Interviewer: The target is a TfoX family protein from Alphaproteobacteria.

Target sequence: MRRSQDFFEIDLATARKPDFVDFLEAEFNRLVKVETLRFFGGWQFRAAGKQFAILMRDVLYFIADPAMRAELEAAGSQPFSYHKDGRLVVVGRYFSAPDDVMDDIDKLHHWTARAINIS

Starting binder: EEEEEEFEEEYEEIVKLIKKVAKKAIKSGFKEIKKFIKRARKFLNRLGQTKNPNLMEIYLKLSEYVDTFEKVDYLASIGKDEEAKQLLEELLNQ

Here is the predicted structure of the unmutated complex.
């Protein structure tokens, strides 16, 4: 399991959401009203009923159009992938957040706003 | 496994509606677009609550159709009906 950022430690006594999901939800809600829901064993985030991000195996991904994808790729981001029947399936819909969003909240907010405008 | 088969059957039913809804919207206006989006989103929500990666594929396929229909609905809402119809014609030619 990929380790999330420094503050991410799940307290089983809360029995609700991992602390990292709570953190992301709170930061996203600073921009717009956000719904947080389960998504294929991970989490999804929606604004006005539209998904704009997912959290899979502790990696945050944004929905990206071609322009946003190019910027994310330049920053080192990778597409989401999963295994189906032994084959790797690469999903160009979702691209990982650049590593610096965990150290710079303004960058997290920037990419979140970009993803919400696409959705 | 029986749950997987039930989701796959419901997916096929919704997909069969895609061409019908697109053709009707081109000919008769965009009223059925919102109804289809609503039905497809309810199914996508149920599907996304599963942990089965085999169902991820059908989630992604249906999501692409829903994205197109949402663009159509938006264009129609701002009076760009011909652009909305063009998207539906492109979808039908795939």
């Amino acid at each position: 399991m990929r380790r999330s950022q420094d503050f991410f430690e799940i307290d089983l006594a809360t029995a609700r959401k991992p602390d990292f999901v709570d953190f992301l939800e709170a930061e996203f809600n600073r921009l717009v009203k956000v719904e947080t829901l389960r998504f294929f064993g991970g989490w999804q985030f929606r604004a006005a009923g539209k998904q704009f991000a997912i959290l899979m195996r502790d990696v945050l991904y944004f929905i990206a159009d071609p322009a946003m994808r190019a910027e994310l790729e330049a920053a080192g981001s990778q597409p989401f992938s999963y295994h189906k029947d032994g084959r790797l399936v690469v999903v160009g819909r979702y691209f990982s957040a650049p590593d610096d969003v965990m150290d710079d909240i303004d960058k997290l907010h920037h990419w979140t706003a970009r993803a919400i405008n696409i959705s | 496994e029986e749950e997987e088969e039930e989701f796959e059957e419901e997916y096929e039913e919704i997909v069969k509606l895609i061409k019908k809804v697109a053709k009707k919207a081109i000919k008769s206006g965009f009223k059925e677009i919102k109804k289809f989006i609503k039905r497809a989103r309810k199914f996508l929500n149920r599907l996304g609550q599963t942990k089965n990666p085999n169902l991820m594929e059908i989630y992604l396929k249906l999501s692409e159709y829903v994205d197109t229909f949402e663009k159509v609905d938006y264009l129609a809402s701002i009076g760009k009906d011909e652009e909305a119809k063009q998207l539906l014609e492109e979808l039908l030619n795939q």

Designer: All structures and binding effects here are predicted by computation, not measured in a laboratory.

Interviewer: What does p.Ser63Trp + p.Glu70Gln do in the binder's third helix? Ser63 grazes target Arg93, and Glu70 forms a salt bridge with target Lys50.

Designer: The variant underperforms badly in silico. Trp63 lies against target Arg46, Gln70 has no steady partner, and binder Asp67 loses its salt bridge to Arg93. Giving up ionic pairs on this basic surface may be the cost.

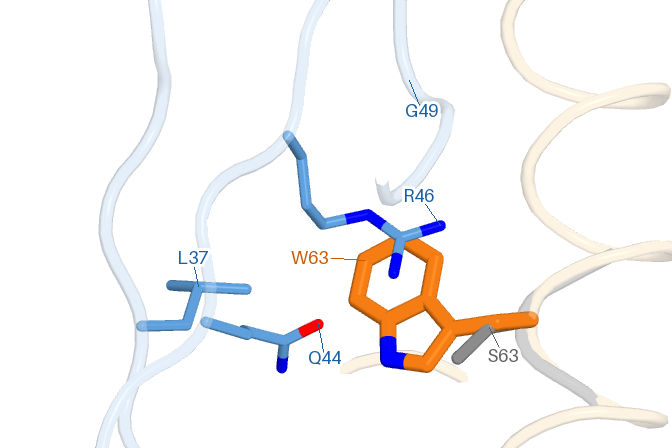
p.Ser63Trp near target Gln44 and Arg46, with the old binder overlaid on the new pose (old side chain gray, new orange, target residues blue). Each close-up shows one of several predicted models, with close polar atoms joined by dashes; a bond that most other predictions lack is treated as absent in the text.

Interviewer: And p.Glu57Ala + p.Tyr59Phe, in the same helix? Glu57 pairs with target Lys84, and Tyr59 rests on the target's Phe39–Phe40 loop.

Designer: That is expected to reduce affinity. Phe59 keeps both aromatic contacts, but Ala57 only brushes target Tyr82 and Lys84. The missing salt bridge is a plausible cause, though the lost hydroxyl could also matter.

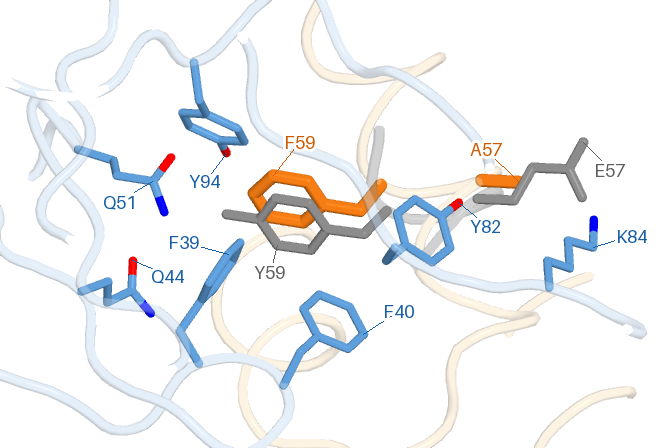
p.Glu57Ala + p.Tyr59Phe with target Phe39, Phe40, Tyr82 and Lys84.

Interviewer: In p.Asn52Ser + p.Leu55Gln, both old residues just skim target Phe40, one from the loop before helix 3 and one from that helix.

Designer: This outperforms the starting binder in silico and becomes the reference. The new side chains remain peripheral, so the benefit may be indirect. Binder Leu47 now packs against Phe40, and Thr50 and Asn54 gain hydrogen bonds to target Gly41 and Lys84, although some other contacts lapse.

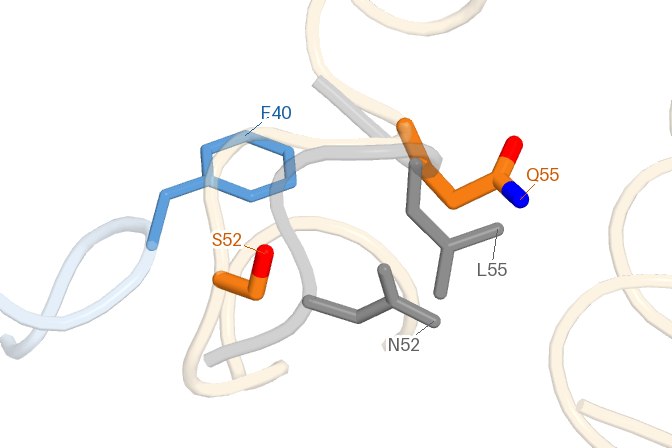
p.Asn52Ser + p.Leu55Gln beside target Phe40.

Interviewer: What about p.Ser52Asn + p.Ser63Asp + p.Glu70Met? Ser52 lightly touches target Phe40 and Gly41, Ser63 has no stable contact, and Glu70 still pairs with target Lys50.

Designer: The combination is expected to enhance affinity and is the new reference. Asp63 forms a salt bridge with target Arg46, Met70 packs against target Gly49, and the restored Asn52 stays marginal. An acid suits that arginine, and position 70 apparently can do without a charge, but the contributions cannot be separated.

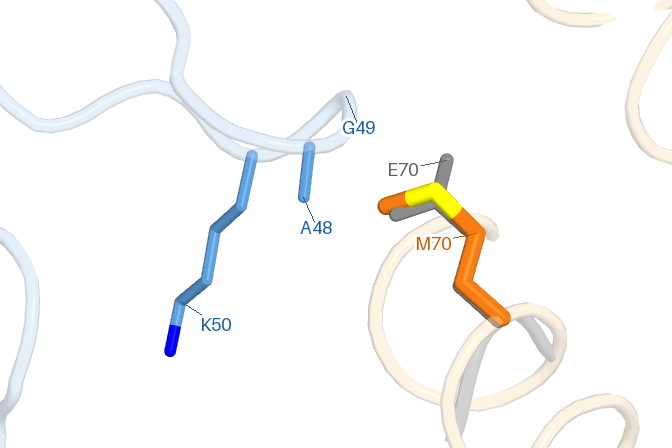
p.Glu70Met near target Ala48, Gly49 and Lys50, with the old binder overlaid on the new pose.

Interviewer: Take p.Asn52Val + p.Leu60Met. Asn52 grazes target Phe40, while Leu60, in helix 3, sits against target Arg93 and Tyr94.

Designer: It falls far below the reference in silico, with no reliable binding pose. Valine may strain the binder's loop, or flexible methionine may fit less well than leucine, but there are no dependable contacts to judge by.

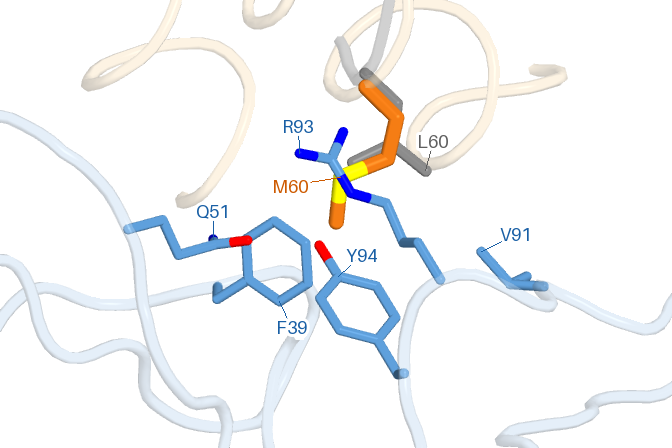
p.Leu60Met overlaid on the reference pose, near target Val91, Arg93 and Tyr94.

Interviewer: How does p.Gly48Tyr + p.Thr50Ile + p.Asp67Trp fare? Gly48, in helix 2, makes backbone hydrogen bonds with target Phe39 and Phe40, loop residue Thr50 does so with target Gly41, and Asp67 leans on target Lys50.

Designer: A large drop in affinity is expected. Tyr48 packs along target Arg38 to Phe40 but keeps its backbone bond only to Phe40, and Ile50 loses the bond to Gly41. Trp67 still meets Lys50, while binder Tyr59 and Met70 lose contacts. Extra bulk probably disturbs the close backbone pairing.

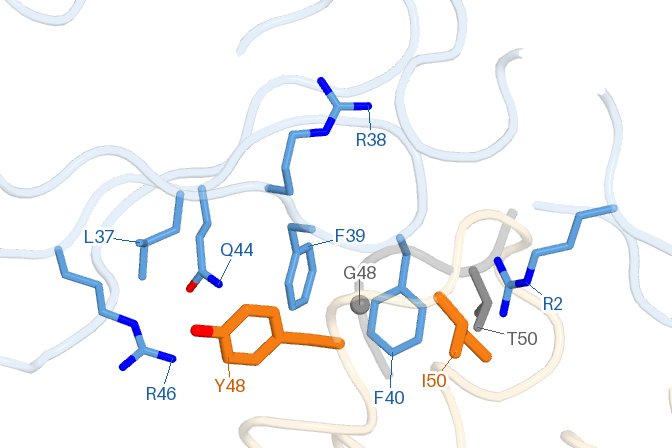
p.Gly48Tyr + p.Thr50Ile with target Arg38, Phe39 and Phe40.

Interviewer: In helix 2, Asn45 barely reaches target Leu37, and Leu47 packs against target Phe40. What happens with p.Asn45Met + p.Leu47Ile?

Designer: The pair underperforms in silico. Met45 and Ile47 make much the same contacts as their predecessors, so the interface offers no clear explanation.

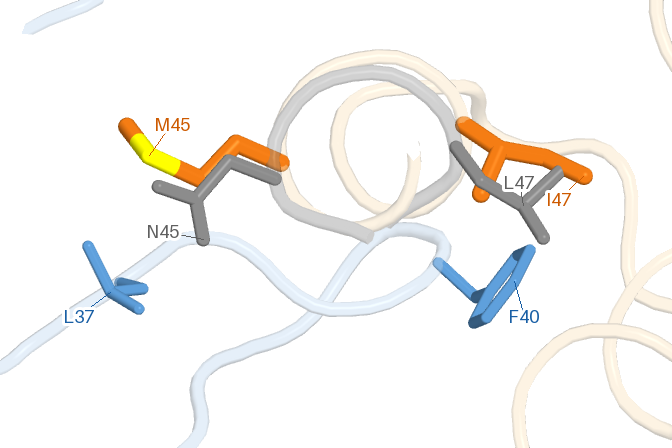
p.Asn45Met + p.Leu47Ile with target Leu37 and Phe40.

Interviewer: And p.Arg41Gln + p.Asn45Ile in that helix? Arg41 pairs with target Glu35 but lies near the like-charged target Arg46, and Asn45 skims Leu37.

Designer: Affinity is expected to fall. Gln41 hydrogen-bonds to Arg46 and the backbone of target Gly49, and Ile45 packs against Leu37. However, the Glu35 bridge goes, binder Asp63 switches from Arg46 to target Arg93, and Thr50 and Tyr59 lose hydrogen bonds. Relieving the repulsion seems not to repay those losses.

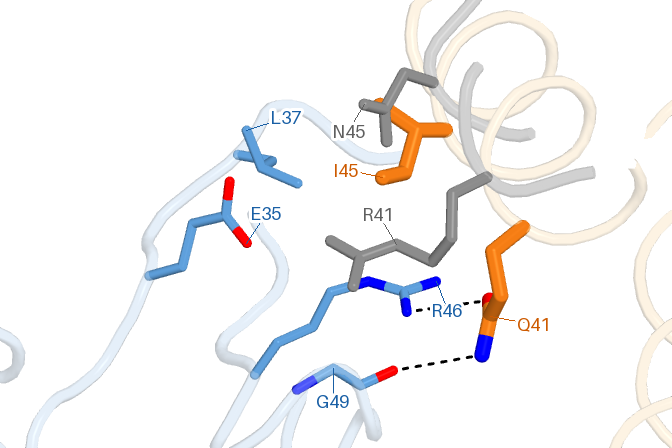
p.Arg41Gln + p.Asn45Ile with target Glu35, Leu37, Arg46 and Gly49.

Interviewer: Consider p.Leu47Tyr + p.Met56Ser. Leu47 contacts target Phe40, and Met56, in helix 3, nestles among target Phe39, Phe40, Phe80 and Tyr82.

Designer: It underperforms severely in silico, and no trustworthy complex emerges. Small, polar serine would probably leave that aromatic cluster unfilled, though Tyr47 could also crowd the interface.

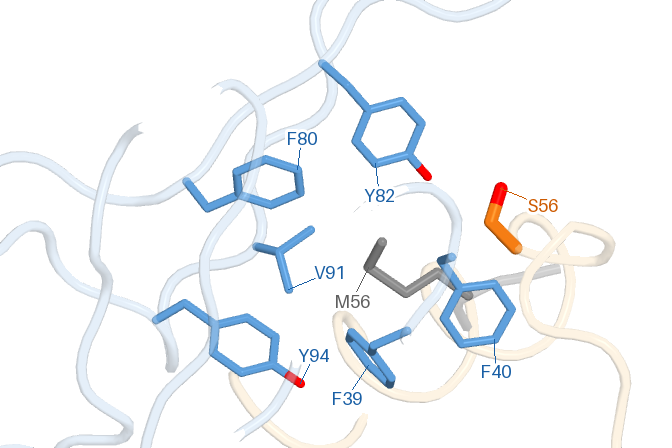
p.Met56Ser with target Phe39, Phe40, Phe80 and Tyr82.

Interviewer: What of p.Arg41Thr + p.Lys51Glu + p.Tyr59Thr? Arg41 pairs with target Glu35, and loop residue Lys51 brushes target Phe40 and Gly41. Tyr59 packs against Phe39 and Phe40 and, in this reference, hydrogen-bonds to target Gln44 and Arg46.

Designer: Affinity is expected to drop sharply, and the placement is uncertain. Threonine is likely too short to do either arginine's or tyrosine's job, and the charge reversal at 51 adds another unknown.

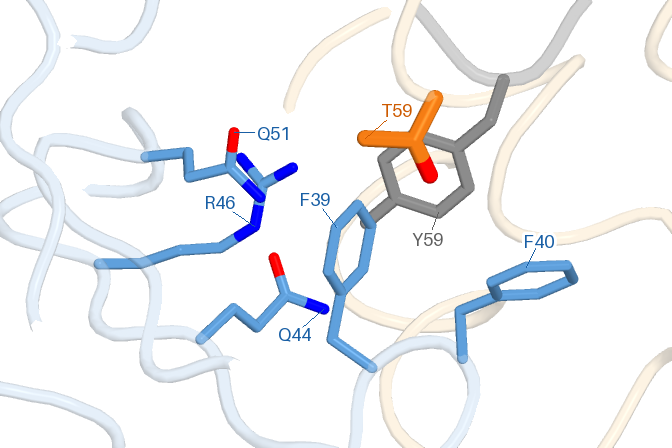
p.Tyr59Thr with target Phe39, Phe40, Gln44 and Arg46.

Interviewer: Then p.Thr50Ile + p.Tyr59Asp, which changes Tyr59 together with the residue whose backbone bonds to target Gly41?

Designer: In silico it trails the reference by a wide margin, without a credible pose. Aspartate might suit nearby target Arg46, but it would put a charge beside two phenylalanines where a ring used to sit. Ile50 may share the blame.

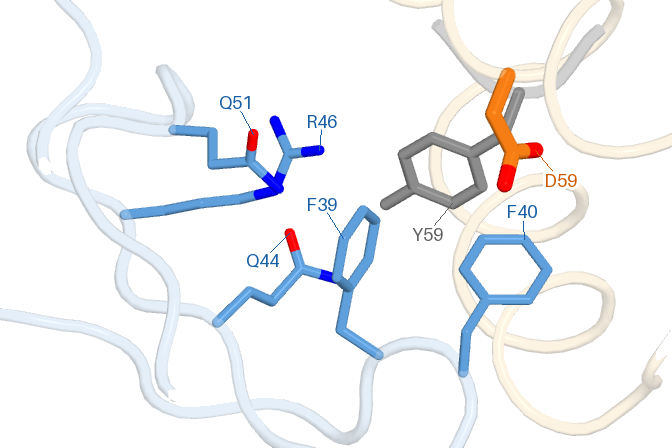
p.Tyr59Asp overlaid on the reference pose, with target Phe39, Phe40, Gln44 and Arg46.

Interviewer: How about p.Gln55Leu + p.Tyr59Met + p.Asp67Asn? Gln55 grazes target Phe40, Tyr59 has its packing and hydrogen bonds, and Asp67 rests on target Lys50.

Designer: This is expected to reduce affinity greatly. Leu55 and Asn67 keep similar contacts. Met59 still packs against both phenylalanines but lacks the hydrogen bonds, and binder Leu47 and Thr50 lose their hold on that target loop. Hydrophobicity alone may not be enough at 59.

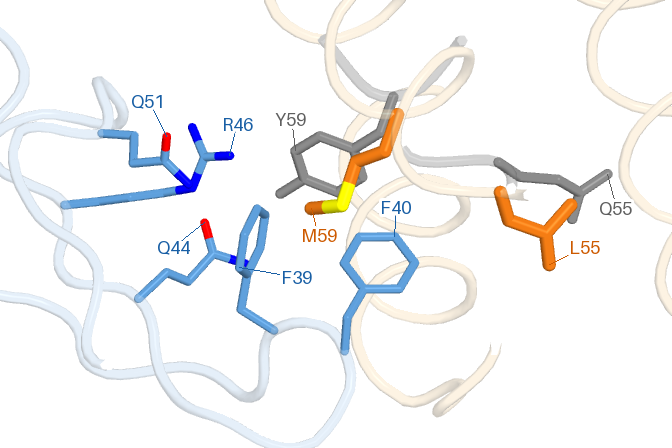
p.Gln55Leu + p.Tyr59Met with target Phe39, Phe40, Gln44 and Arg46.

Interviewer: With p.Arg41Tyr + p.Lys51Tyr, rings replace the partner of target Glu35 and a light contact with target Phe40 and Gly41. What follows?

Designer: The variant underperforms in silico. Tyr41 hydrogen-bonds to Glu35 and packs against target Arg46, Tyr51 rests on Gly41, and binder Glu64 gains a bridge to target Arg93. A neutral hydrogen bond may be a poor substitute for the Glu35 salt bridge.

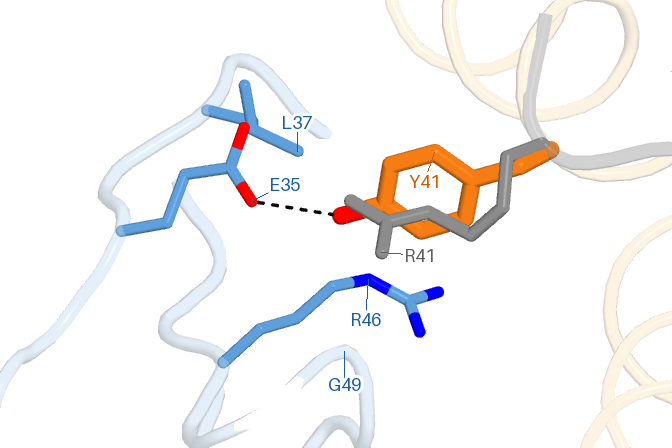
p.Arg41Tyr with target Glu35, Leu37, Arg46 and Gly49.

Interviewer: And p.Pro53Glu + p.Gln55Leu? Pro53, at the start of helix 3, packs against target Tyr82 and shares a backbone hydrogen bond with it, while Gln55 skims target Phe40.

Designer: Enhanced affinity is expected, and this becomes the reference. Glu53 keeps the Tyr82 packing and adds a salt bridge to target Arg57, while Leu55 stays peripheral. Binder Asn54 now hydrogen-bonds to target Asp85, and Thr50 trades its Gly41 bond for packing on Phe40. Either the new ion pair or this local rearrangement could be responsible.

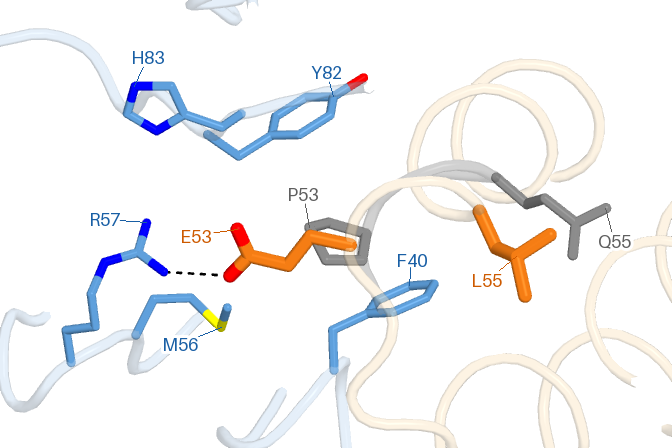
p.Pro53Glu + p.Gln55Leu with target Phe40, Arg57 and Tyr82.

Interviewer: What does p.Leu55Phe + p.Tyr59Val + p.Met70Ile give? Leu55 grazes target Phe40, Tyr59 still links the phenylalanines with target Gln44 and Arg46, and Met70 lies on target Gly49 and Lys50.

Designer: It underperforms heavily in silico. Phe55 packs against Phe40 and Ile70 keeps methionine's partners, but Val59 retains only the packing, and binder Arg41 and Thr50 lose contacts. Tyrosine's combination of ring and hydroxyl again looks important, though it is never changed alone.

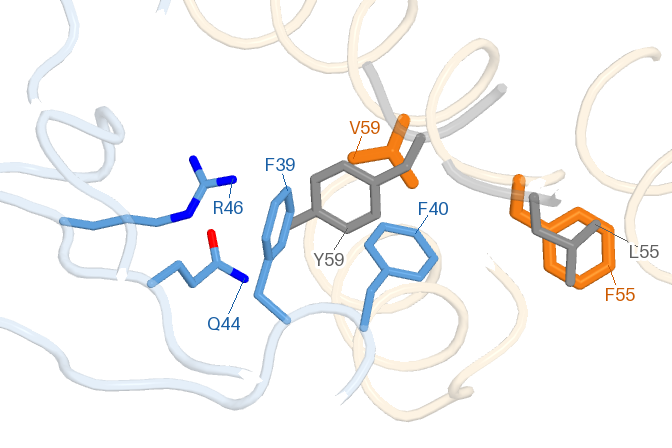
p.Leu55Phe + p.Tyr59Val with target Phe39, Phe40, Gln44 and Arg46.

Interviewer: Along helix 3, Leu60 contacts target Val91 and Tyr94, Glu64 pairs with target Arg93, and Lys71 touches target Ser119. What about p.Leu60Phe + p.Glu64Gln + p.Lys71Asn?

Designer: These mutations are expected to reduce affinity. Phe60 additionally reaches target Phe39, Phe80 and Tyr82, but the binder shifts, losing the Arg41 bridge to target Glu35 and the Gly48 bond to Phe39. Gln64 only brushes Arg93, and Asn71 has no steady partner. The larger ring may displace the helix just as an ionic anchor is removed.

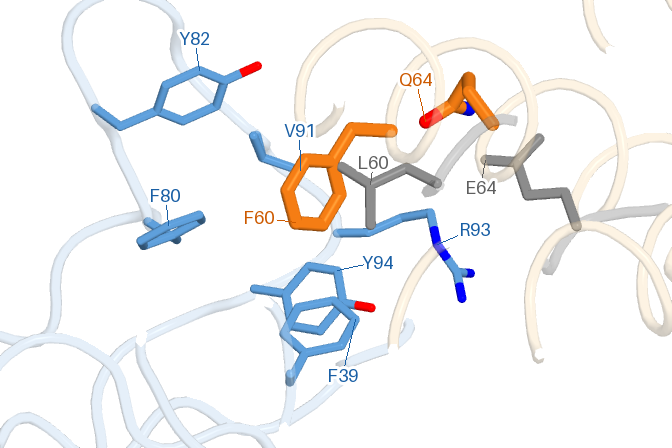
p.Leu60Phe + p.Glu64Gln with target Phe39, Tyr82, Val91, Arg93 and Tyr94.

Interviewer: And p.Leu47Met + p.Leu55Ile + p.Leu60Ala? Leu47 and Leu55 now both skim target Phe40, while Leu60 covers target Val91 and Tyr94.

Designer: That underperforms the reference in silico. Met47 stays marginal and Ile55 packs against Phe40, but Ala60 contacts target Arg93 instead of the hydrophobic pair. Binder Arg41 also loses target Glu35. New bridges from binder Glu4 and Glu8 to target Lys84 apparently do not compensate.

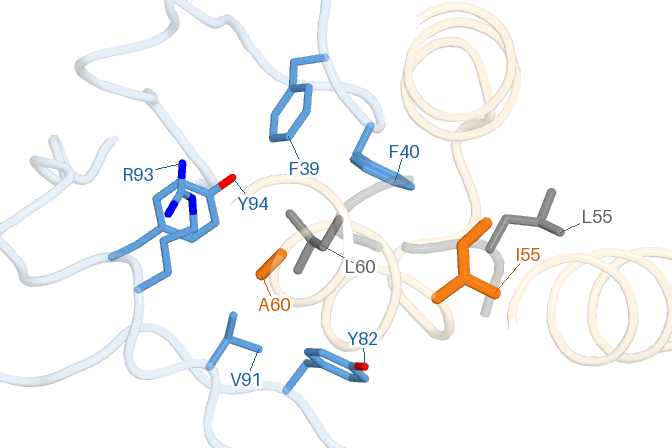
p.Leu55Ile + p.Leu60Ala with target Phe40, Val91, Arg93 and Tyr94.

Interviewer: What about p.Asn45Ile + p.Glu53Val? Asn45 grazes target Leu37, and Glu53 pairs with target Arg57 while resting on target Tyr82.

Designer: Expected affinity is essentially unchanged, so the reference stays. Ile45 hardly reaches Leu37, and Val53 keeps the Tyr82 packing without the salt bridge. That suggests the bridge is dispensable, unless Ile45 offsets its loss.

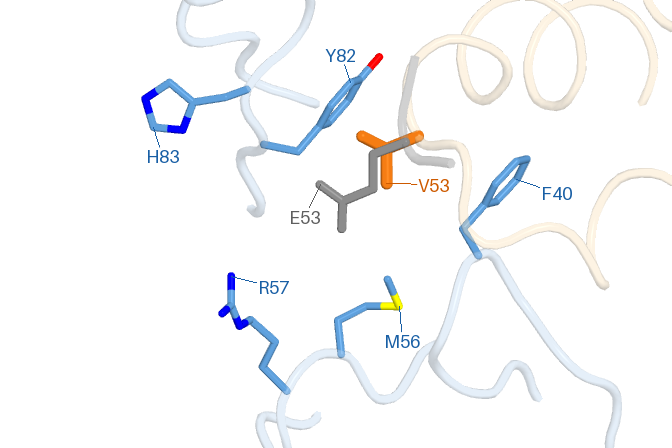
p.Glu53Val with target Phe40, Arg57 and Tyr82.

Interviewer: Which design comes out best overall?

Designer: The one carrying p.Pro53Glu + p.Ser63Asp + p.Glu70Met, with positions 52 and 55 back at their original residues. It far outperforms the starting binder in silico, with a confidently predicted interface.

Final binder: EEEEEEFEEEYEEIVKLIKKVAKKAIKSGFKEIKKFIKRARKFLNRLGQTKNENLMEIYLKLDEYVDTFMKVDYLASIGKDEEAKQLLEELLNQ

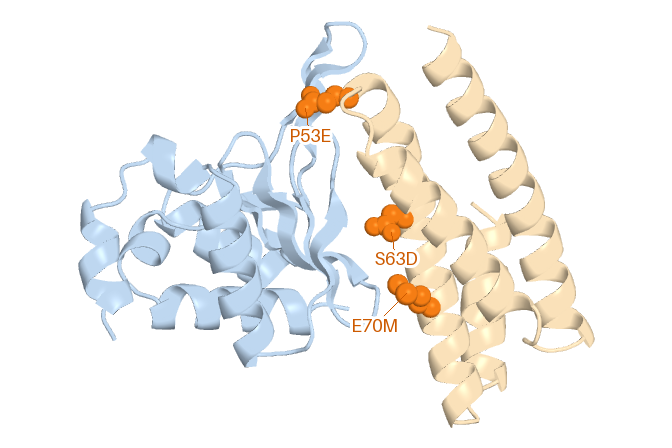
The final complex, with the target pale blue, the binder pale orange and side chains that differ from the start as orange spheres.

Interviewer: So what does this target want from a binder?

Designer: The predictions favor a close fit around its Phe39–Phe40 loop. On the binder, that means glycine at 48 for backbone pairing, methionine at 56 to fill the aromatic cluster, and tyrosine at 59 for both packing and hydrogen bonds. A medium-sized leucine at 60 covers target Val91 and Tyr94.

Around that core, they favor binder acids at 57, 63, 64 and 67, facing target Lys84, Arg46, Arg93 and Lys50 respectively, and binder Arg41 facing target Glu35. Methionine is accommodated at 70, and 53 seems to accept glutamate or valine against target Tyr82.

They disfavor shrinking the core residues, adding bulk at 48, 60 or 63, and neutralizing Arg41, even where new contacts appear. Since every variant combines mutations, these preferences remain inferences.